Designing an antibody against a BFD-like (2Fe-2S) protein

An arginine on one helix of the target, a bacterial BFD-like (2Fe-2S) protein, offers a long, positively charged side chain that several antibody residues reach at once. The rest of the site mixes lysines, glutamates and nonpolar groups. All structures and outcomes here are computed predictions from a structural model, not experimental measurements.

Target sequence: MEPFASKIICECGHKSIQEAIDIFKATTLPYKKAKKLVTQCNQTCCRRALMALFNMVEFGEIDYEEIAFLIDQKNSRSEEGESDA

Starting antibody Fv: VH: EVQLQQSGPELVKPGASVKISCKASGYIFEKFDLNWVKQSHGKSLEWIGNIDLGDDEISYNQKFKGKATLTVDKSSTTAYMELRSLTSEDSAVYYCTRRLGDDQPVFYWGQGTTLTVSS VL: DIVMTQSHKFMSTSVGDRVSITCKASQDVDLDVAWYQQKPGQSPKLLIYSADIRHTGVPDRFTGSGSGTDFTFTISSVQAEDLAVYYCQQYKSPPLTFGGGTKLEIK

In silico complex, binder last:
């Protein structure tokens, strides 16, 4: 198993990084619809991590450590504010 | 392998029209957006418009409405851009490009098609 | 339209130097900025998106930073093959707009 594969990327949909990868690989939906299969809500939780993961799946090279970093960065930013750095 | 293969260079006279093609391969054509971008000699890049192949929605930069018409043939996975009423200011390299959605940057660029409008 | 301004058209540097290229948006674009590299005779290539996310396969000497209106692209140790024009681009709202480009010259 890859490191961080069980790390939660979306609390709303209760999905791990690996579960999100499996969903994105299985679907032919574009990102705006595919992300809803992972979030199962209209929340924007971990928007950058989900977008980056979708893109990595499309390009066939998944950097689990970078996704984990983006998740942790999002959590830090969420405590300070929503969309601005 | 993702490829966006554009038609070859065009040399045309002012007032004419031209239709540039972009054949996509190596991915699910209808999953992603296709854009066109103009690059005039030694100048910046100008976005022309977007084709959302999932929703069949086409949107244009207002600057290019009336100049450019974007169409697509899903059965041949080929996008087209027609430029009409050509002037020397239309001389440029034109790129077809792939975006992964309307909140994404441009991820892949075709090789470019050089258009020269000369009397 | 959102105007993207790269204040330097040209920058001269040496192999091994750190170089930073700036880009200013005329209005808040959040993190929706990308950086492209265009080498002579080639199509542009995506390096950075979402202000600081490296695209797959991009070397880690290329980094991005910033938010809102002020963005920076940095090459931590310039290599000879980094001779190119670098463009910023916002994708927050249509029309998508690009900076005027910064040509990096290696002396």

Numbering is sequential along each chain. The arginine is target R48, held by the light chain, while the heavy chain covers the target's T28 loop and K32. Both chains meet around target N55 and F59. Each variant is built on, and compared with, the best design so far, called the template.

We begin with heavy-chain F32Y and F107G. F32 rests against target F54 and E58, and F107 against target N55 and F59. The variant is predicted to bind much less strongly, so the starting antibody remains the template. Y32 keeps only F54, and G107 makes no lasting contact. Lost aromatic packing may contribute, but the two substitutions cannot be separated.

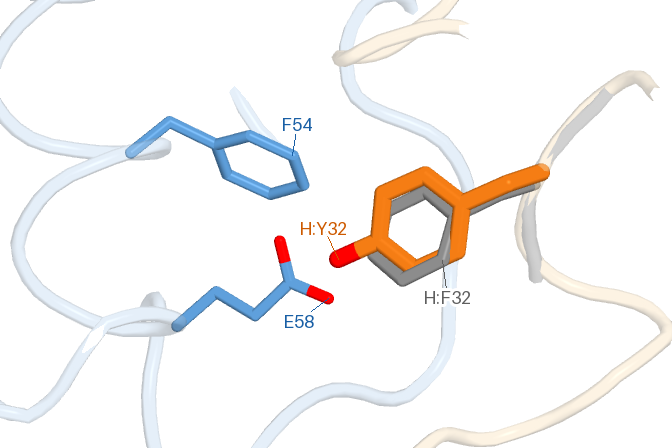
Heavy-chain F32Y near target F54 and E58, with the old side chain gray, the new one orange and target residues blue. Dashes in these pictures mark polar contacts in a single prediction; the description keeps to bonds found in a majority of the models.

Heavy-chain F107V shrinks that same ring, while light-chain S50D replaces a serine that hydrogen-bonds to target R48 through both backbone and side chain. This variant is expected to bind the target far worse. No reliable binding arrangement emerges, so the cause is unclear. An acid beside an arginine looks attractive, but may not fit where a serine does.

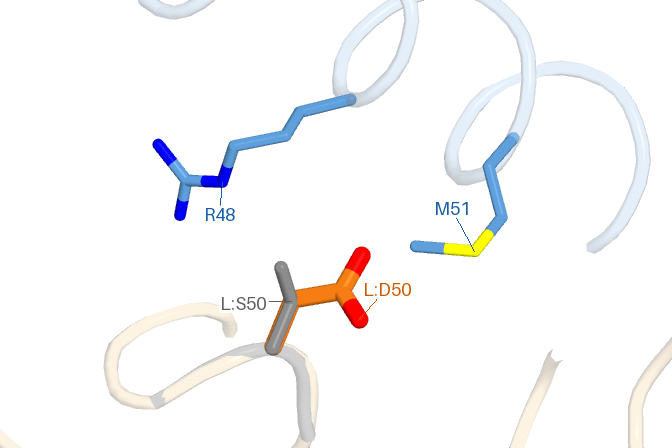
Light-chain S50D near target R48 and M51, with the variant overlaid on the template's pose.

Next come heavy-chain K31R and G54D. K31 lies against target T28, L29 and F54, and G54 has no regular partner. With these substitutions, predicted binding is enhanced. R31 keeps the packing and adds hydrogen bonds to the target backbone at F24, T27 and L29, while D54 meets target P30 and forms a salt bridge with K33. Both plausibly help: arginine's broad tip can serve several backbone carbonyls, and the acid answers a lysine. This variant becomes the template.

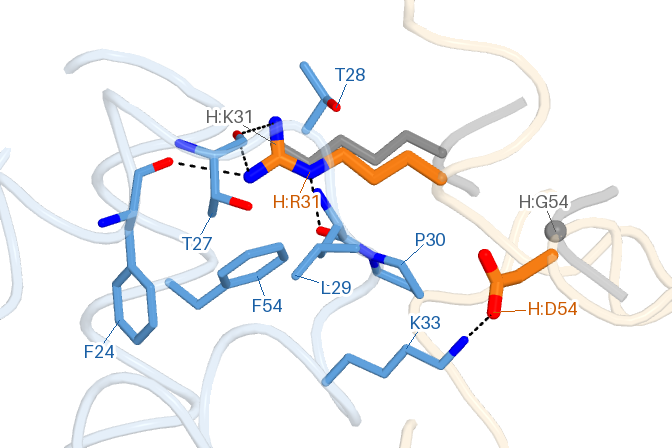
Heavy-chain K31R and G54D with target F24, T27, T28, L29, P30, K33 and F54.

Heavy-chain D54N removes the charge facing target P30 and K33, and light-chain T56V alters a residue touching target F59 and E61. The variant is predicted to bind about as strongly. N54 hydrogen-bonds to K33, heavy-chain D55 takes over the salt bridge, and V56 additionally reaches target M56. The neighboring acid may be compensating. A tie leaves the template unchanged.

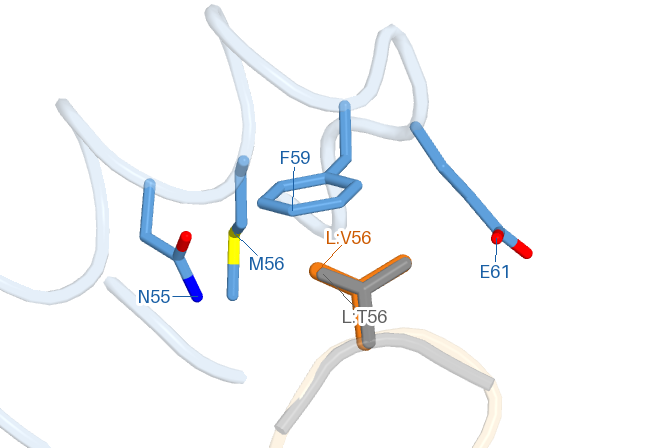
Light-chain T56V with target N55, M56, F59 and E61.

Light-chain D32G and I53Y change a salt-bridge partner of target R47 and a residue nestled against target R48, A52 and L70. The variant is expected to bind much worse, and is set aside. The bridge vanishes, Y53 trades R48 for target M56 and E66, and light-chain S50 loses a hydrogen bond to R48. A looser hold on the two arginines is a likely reason.

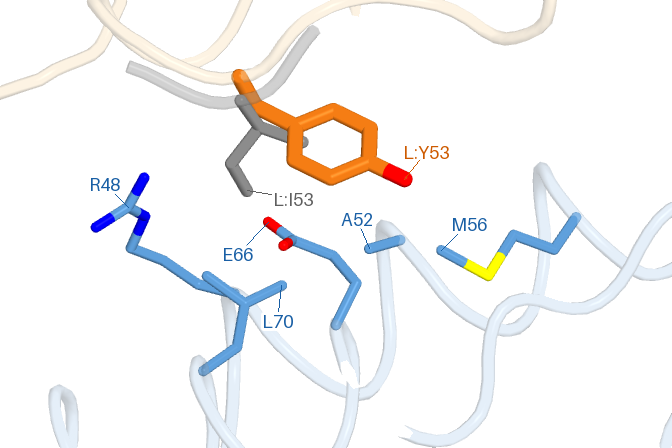
Light-chain I53Y with target R48, A52, M56, E66 and L70.

Heavy-chain I28K is paired with light-chain Y49Q. I28 touches target T28, and Y49, a framework residue, lies on target M51 and hydrogen-bonds to N55. In the presence of this pair, predicted binding is diminished. Both new residues keep those contacts, and only light-chain T56 slips off target E61, so the contacts explain little. Glutamine may be a poor stand-in for a broad ring.

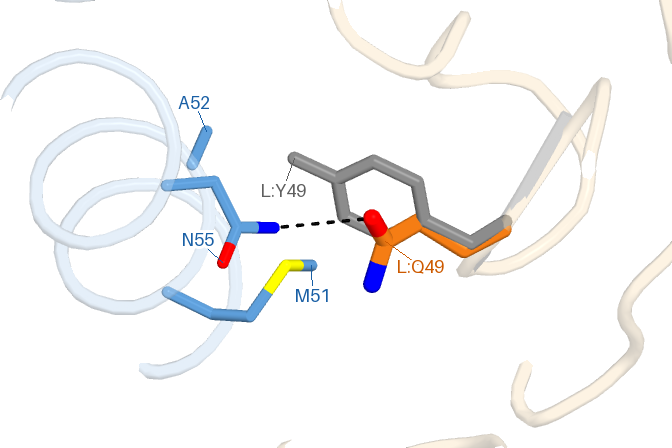
Light-chain Y49Q with target M51, A52 and N55.

Heavy-chain R31S and D103G replace the arginine that grips the target's T28 loop and an aspartate bridging to target K35. The variant is predicted to bind less strongly. S31 manages only a hydrogen bond to the T28 backbone, and G103 just grazes target M51. Losing the arginine's reach, the salt bridge or both could account for the decline.

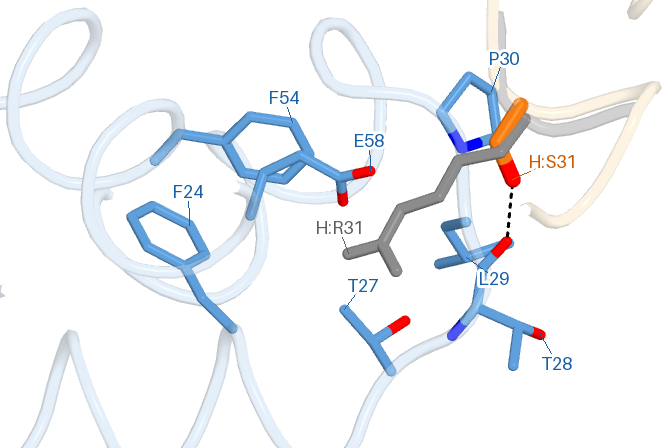
Heavy-chain R31S with target F24, T27, T28, L29, P30, F54 and E58.

Heavy-chain F32Y and F107G now return on the template carrying R31 and D54, where F32 still meets target F54 and E58, and F107 meets N55 and F59. The variant is expected to bind about equally well, and is not adopted. Y32 keeps both partners and heavy-chain D102 engages target K32, although G107 contributes no contact and some light-chain packing is lost. The same pair looked very costly earlier, so the added heavy-chain anchors may cushion it. A substitution's effect depends on its background.

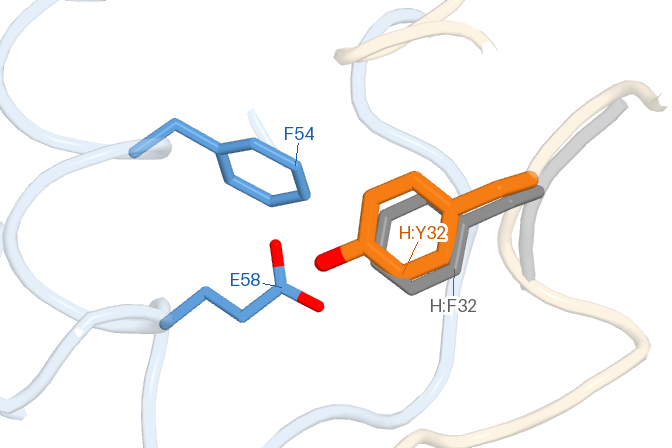
Heavy-chain F32Y beside target F54 and E58.

Heavy-chain D54E and R98K both preserve charge, at residues that bridge to target K33 and E58 respectively. Predicted binding appears unaffected, and the template stays. E54 keeps its bridge and its contact with target P30, whereas K98 no longer holds E58. That second bridge therefore seems dispensable, at least in this combination.

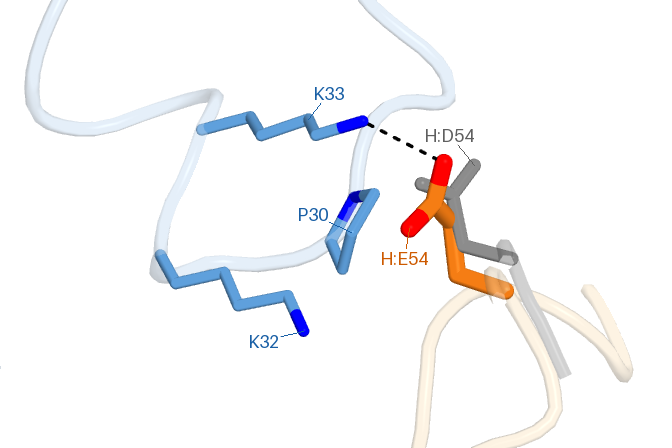
Heavy-chain D54E with target P30, K32 and K33.

Heavy-chain R98L removes the charge facing target E58, and light-chain Y49S removes the ring over target M51 and N55. The variant is predicted to bind less strongly. L98 finds no partner and S49 scarcely reaches M51. Heavy-chain R31 picks up E58 but releases target L29, and heavy-chain F32 leaves F54. Since K98 also lost the bridge without evident cost, the missing ring or these rearrangements may matter more.

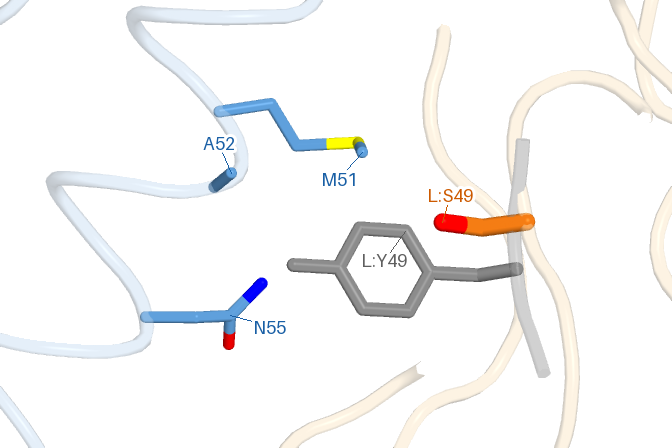
Light-chain Y49S with target M51, A52 and N55.

Heavy-chain R98Y and F107R exchange the kinds of side chain at the positions touching target E58 and target N55 and F59. This variant is expected to bind far worse. Y98 makes no lasting contact, and R107 retains only F59. Heavy-chain R31 again takes up E58, giving up its hydrogen bond to target F24 and its packing against L29 and F54. Disturbing that anchor may be part of the cost.

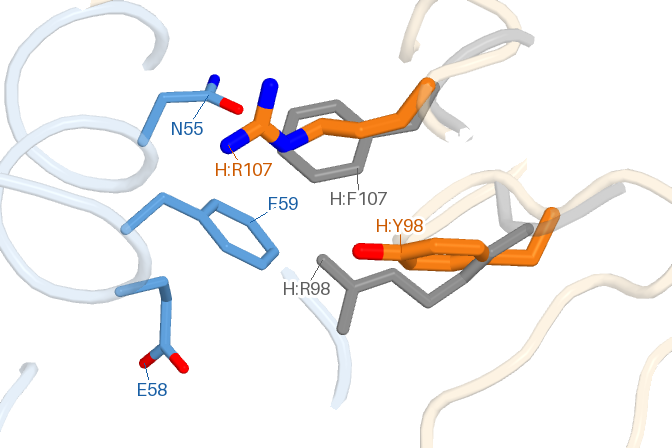
Heavy-chain F107R and R98Y with target N55, E58 and F59.

Heavy-chain R98N and light-chain Y49R again replace the partners of target E58 and of target M51 and N55. With this pair, predicted binding is sharply diminished. The model cannot place the antibody with confidence, leaving no contacts to interpret. A positive charge may be unwelcome over a methionine on this arginine-bearing helix.

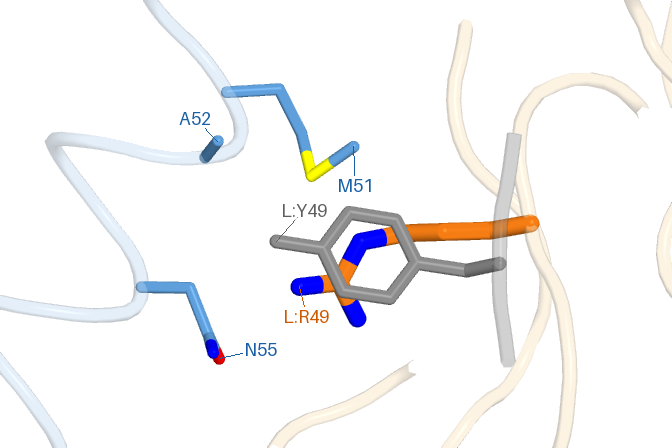
Light-chain Y49R with target M51, A52 and N55.

Heavy-chain I28P changes the residue against target T28, and light-chain D52E lengthens an acid bridging to target R48. The variant is predicted to bind about as strongly, so the template is retained. P28 loses its contact and light-chain I53 slips off R48, but E52 maintains the bridge. The T28 contact of I28 seems minor, and either acid appears to serve R48.

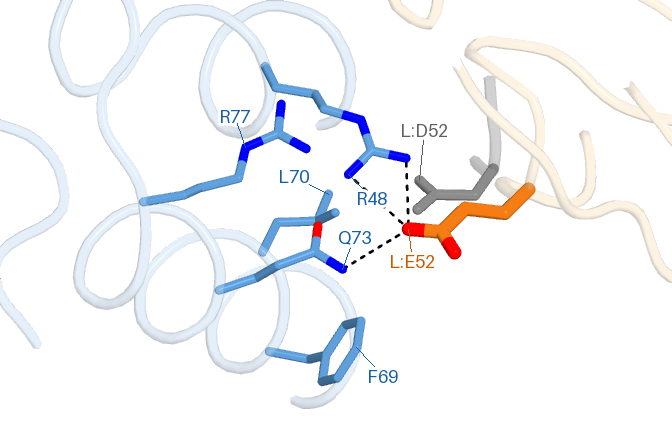
Light-chain D52E with target R48, F69, L70, Q73 and R77.

Light-chain Y49L and I53E replace the tyrosine on target M51 and N55 and the isoleucine on target R48, A52 and L70. The variant is expected to bind much worse. No dependable complex is modelled, so any explanation is tentative. Placing a carboxylate against alanine and leucine could cost it its water without adequate return, and leucine lacks tyrosine's flat face.

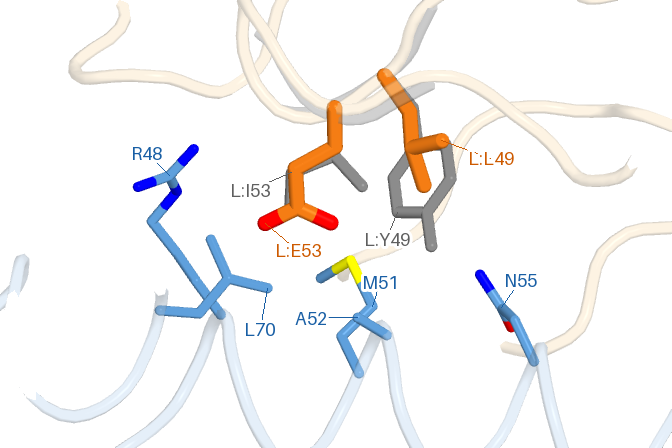
Light-chain I53E and Y49L, overlaid on the template's pose, with target R48, M51, A52, N55 and L70.

Light-chain S50P and H55M alter the serine bonded to target R48 and a histidine lying against target F59. In their presence, predicted binding is greatly diminished. Again the antibody has no convincing placement. Proline lacks both a hydroxyl and a backbone NH and could distort the loop, though M55 may share the blame.

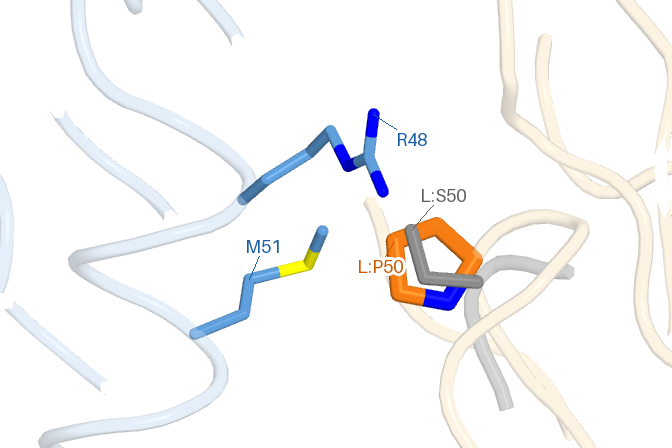
Light-chain S50P with target R48 and M51.

Heavy-chain D55E lengthens an acid that has no steady partner in this template, and light-chain L31Y replaces a leucine against target R48. The variant is predicted to bind more strongly. E55 bridges to target K33, light-chain Y31 lies on R48, and light-chain D30 gains a bridge to target R47. Glutamate's reach and an aromatic face beside arginine may both help. They apparently outweigh the loss of the hydrogen bonds from heavy-chain R31 to target F24 and light-chain Y49 to target N55, and of light-chain I53's contact with R48. This becomes the template.

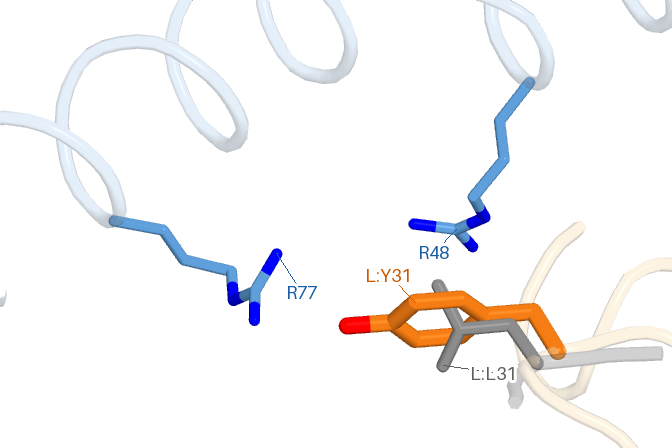
Light-chain L31Y with target R48 and R77.

Heavy-chain G101V and D102L put nonpolar side chains at two CDR-H3 positions without steady target contacts. The variant is expected to bind worse. V101 only brushes target Y31 and K32, and L102 finds no partner. Light-chain Y31 reaches target R77, but heavy-chain D103 loses target Y31 and K35, and heavy-chain F32 loses F54. The substitutions may reshape the loop and displace useful neighbors.

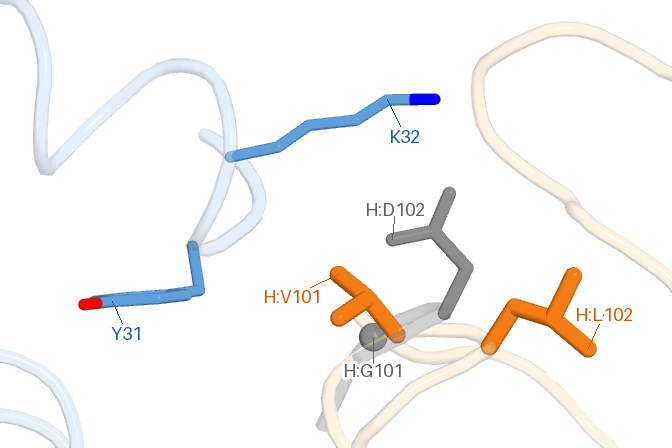
Heavy-chain G101V and D102L near target Y31 and K32.

The best design overall carries heavy-chain K31R, G54D and D55E with light-chain L31Y. It is predicted to bind better than the starting antibody, with moderate confidence in the modelled interface.

Final antibody Fv: VH: EVQLQQSGPELVKPGASVKISCKASGYIFERFDLNWVKQSHGKSLEWIGNIDLDEDEISYNQKFKGKATLTVDKSSTTAYMELRSLTSEDSAVYYCTRRLGDDQPVFYWGQGTTLTVSS VL: DIVMTQSHKFMSTSVGDRVSITCKASQDVDYDVAWYQQKPGQSPKLLIYSADIRHTGVPDRFTGSGSGTDFTFTISSVQAEDLAVYYCQQYKSPPLTFGGGTKLEIK

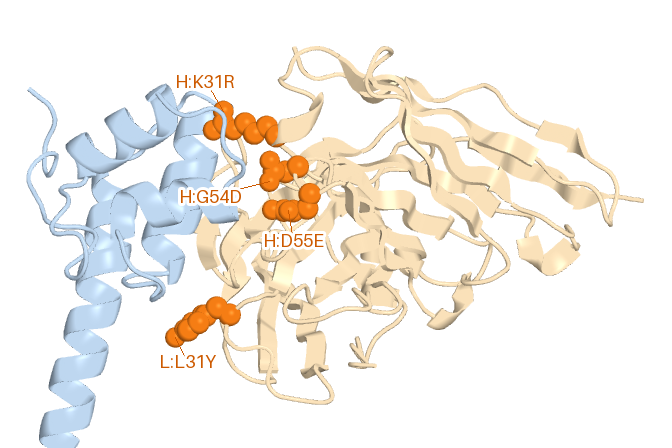
The final complex, with the target pale blue, the antibody pale orange and side chains that differ from the start as orange spheres.

The predictions favor a binder that meets this target's positive charges with well-placed acids: heavy-chain 52, 54, 55 and 103 for target K32, K33 and K35, and light-chain 30, 32 and 52 for target R47 and R48. Target R48 also seems to suit a small serine at light-chain 50 and an aromatic ring at light-chain 31. Along the target's T28 loop, they favor arginine at heavy-chain 31, which combines packing with backbone hydrogen bonding.

Between these charged patches, they favor tyrosine at light-chain 49 over target M51 and N55, and isoleucine at light-chain 53 against target L70. Phenylalanines at heavy-chain 32 and 107 and a basic residue at heavy-chain 98 are the safer choices around target F54, E58 and F59, although some changes there are tolerated.

The predictions argue against replacing light-chain Y49, S50 or I53, shortening heavy-chain R31, or adding nonpolar bulk at heavy-chain 101 and 102. Because every variant changes two residues, these preferences remain inferences about each position.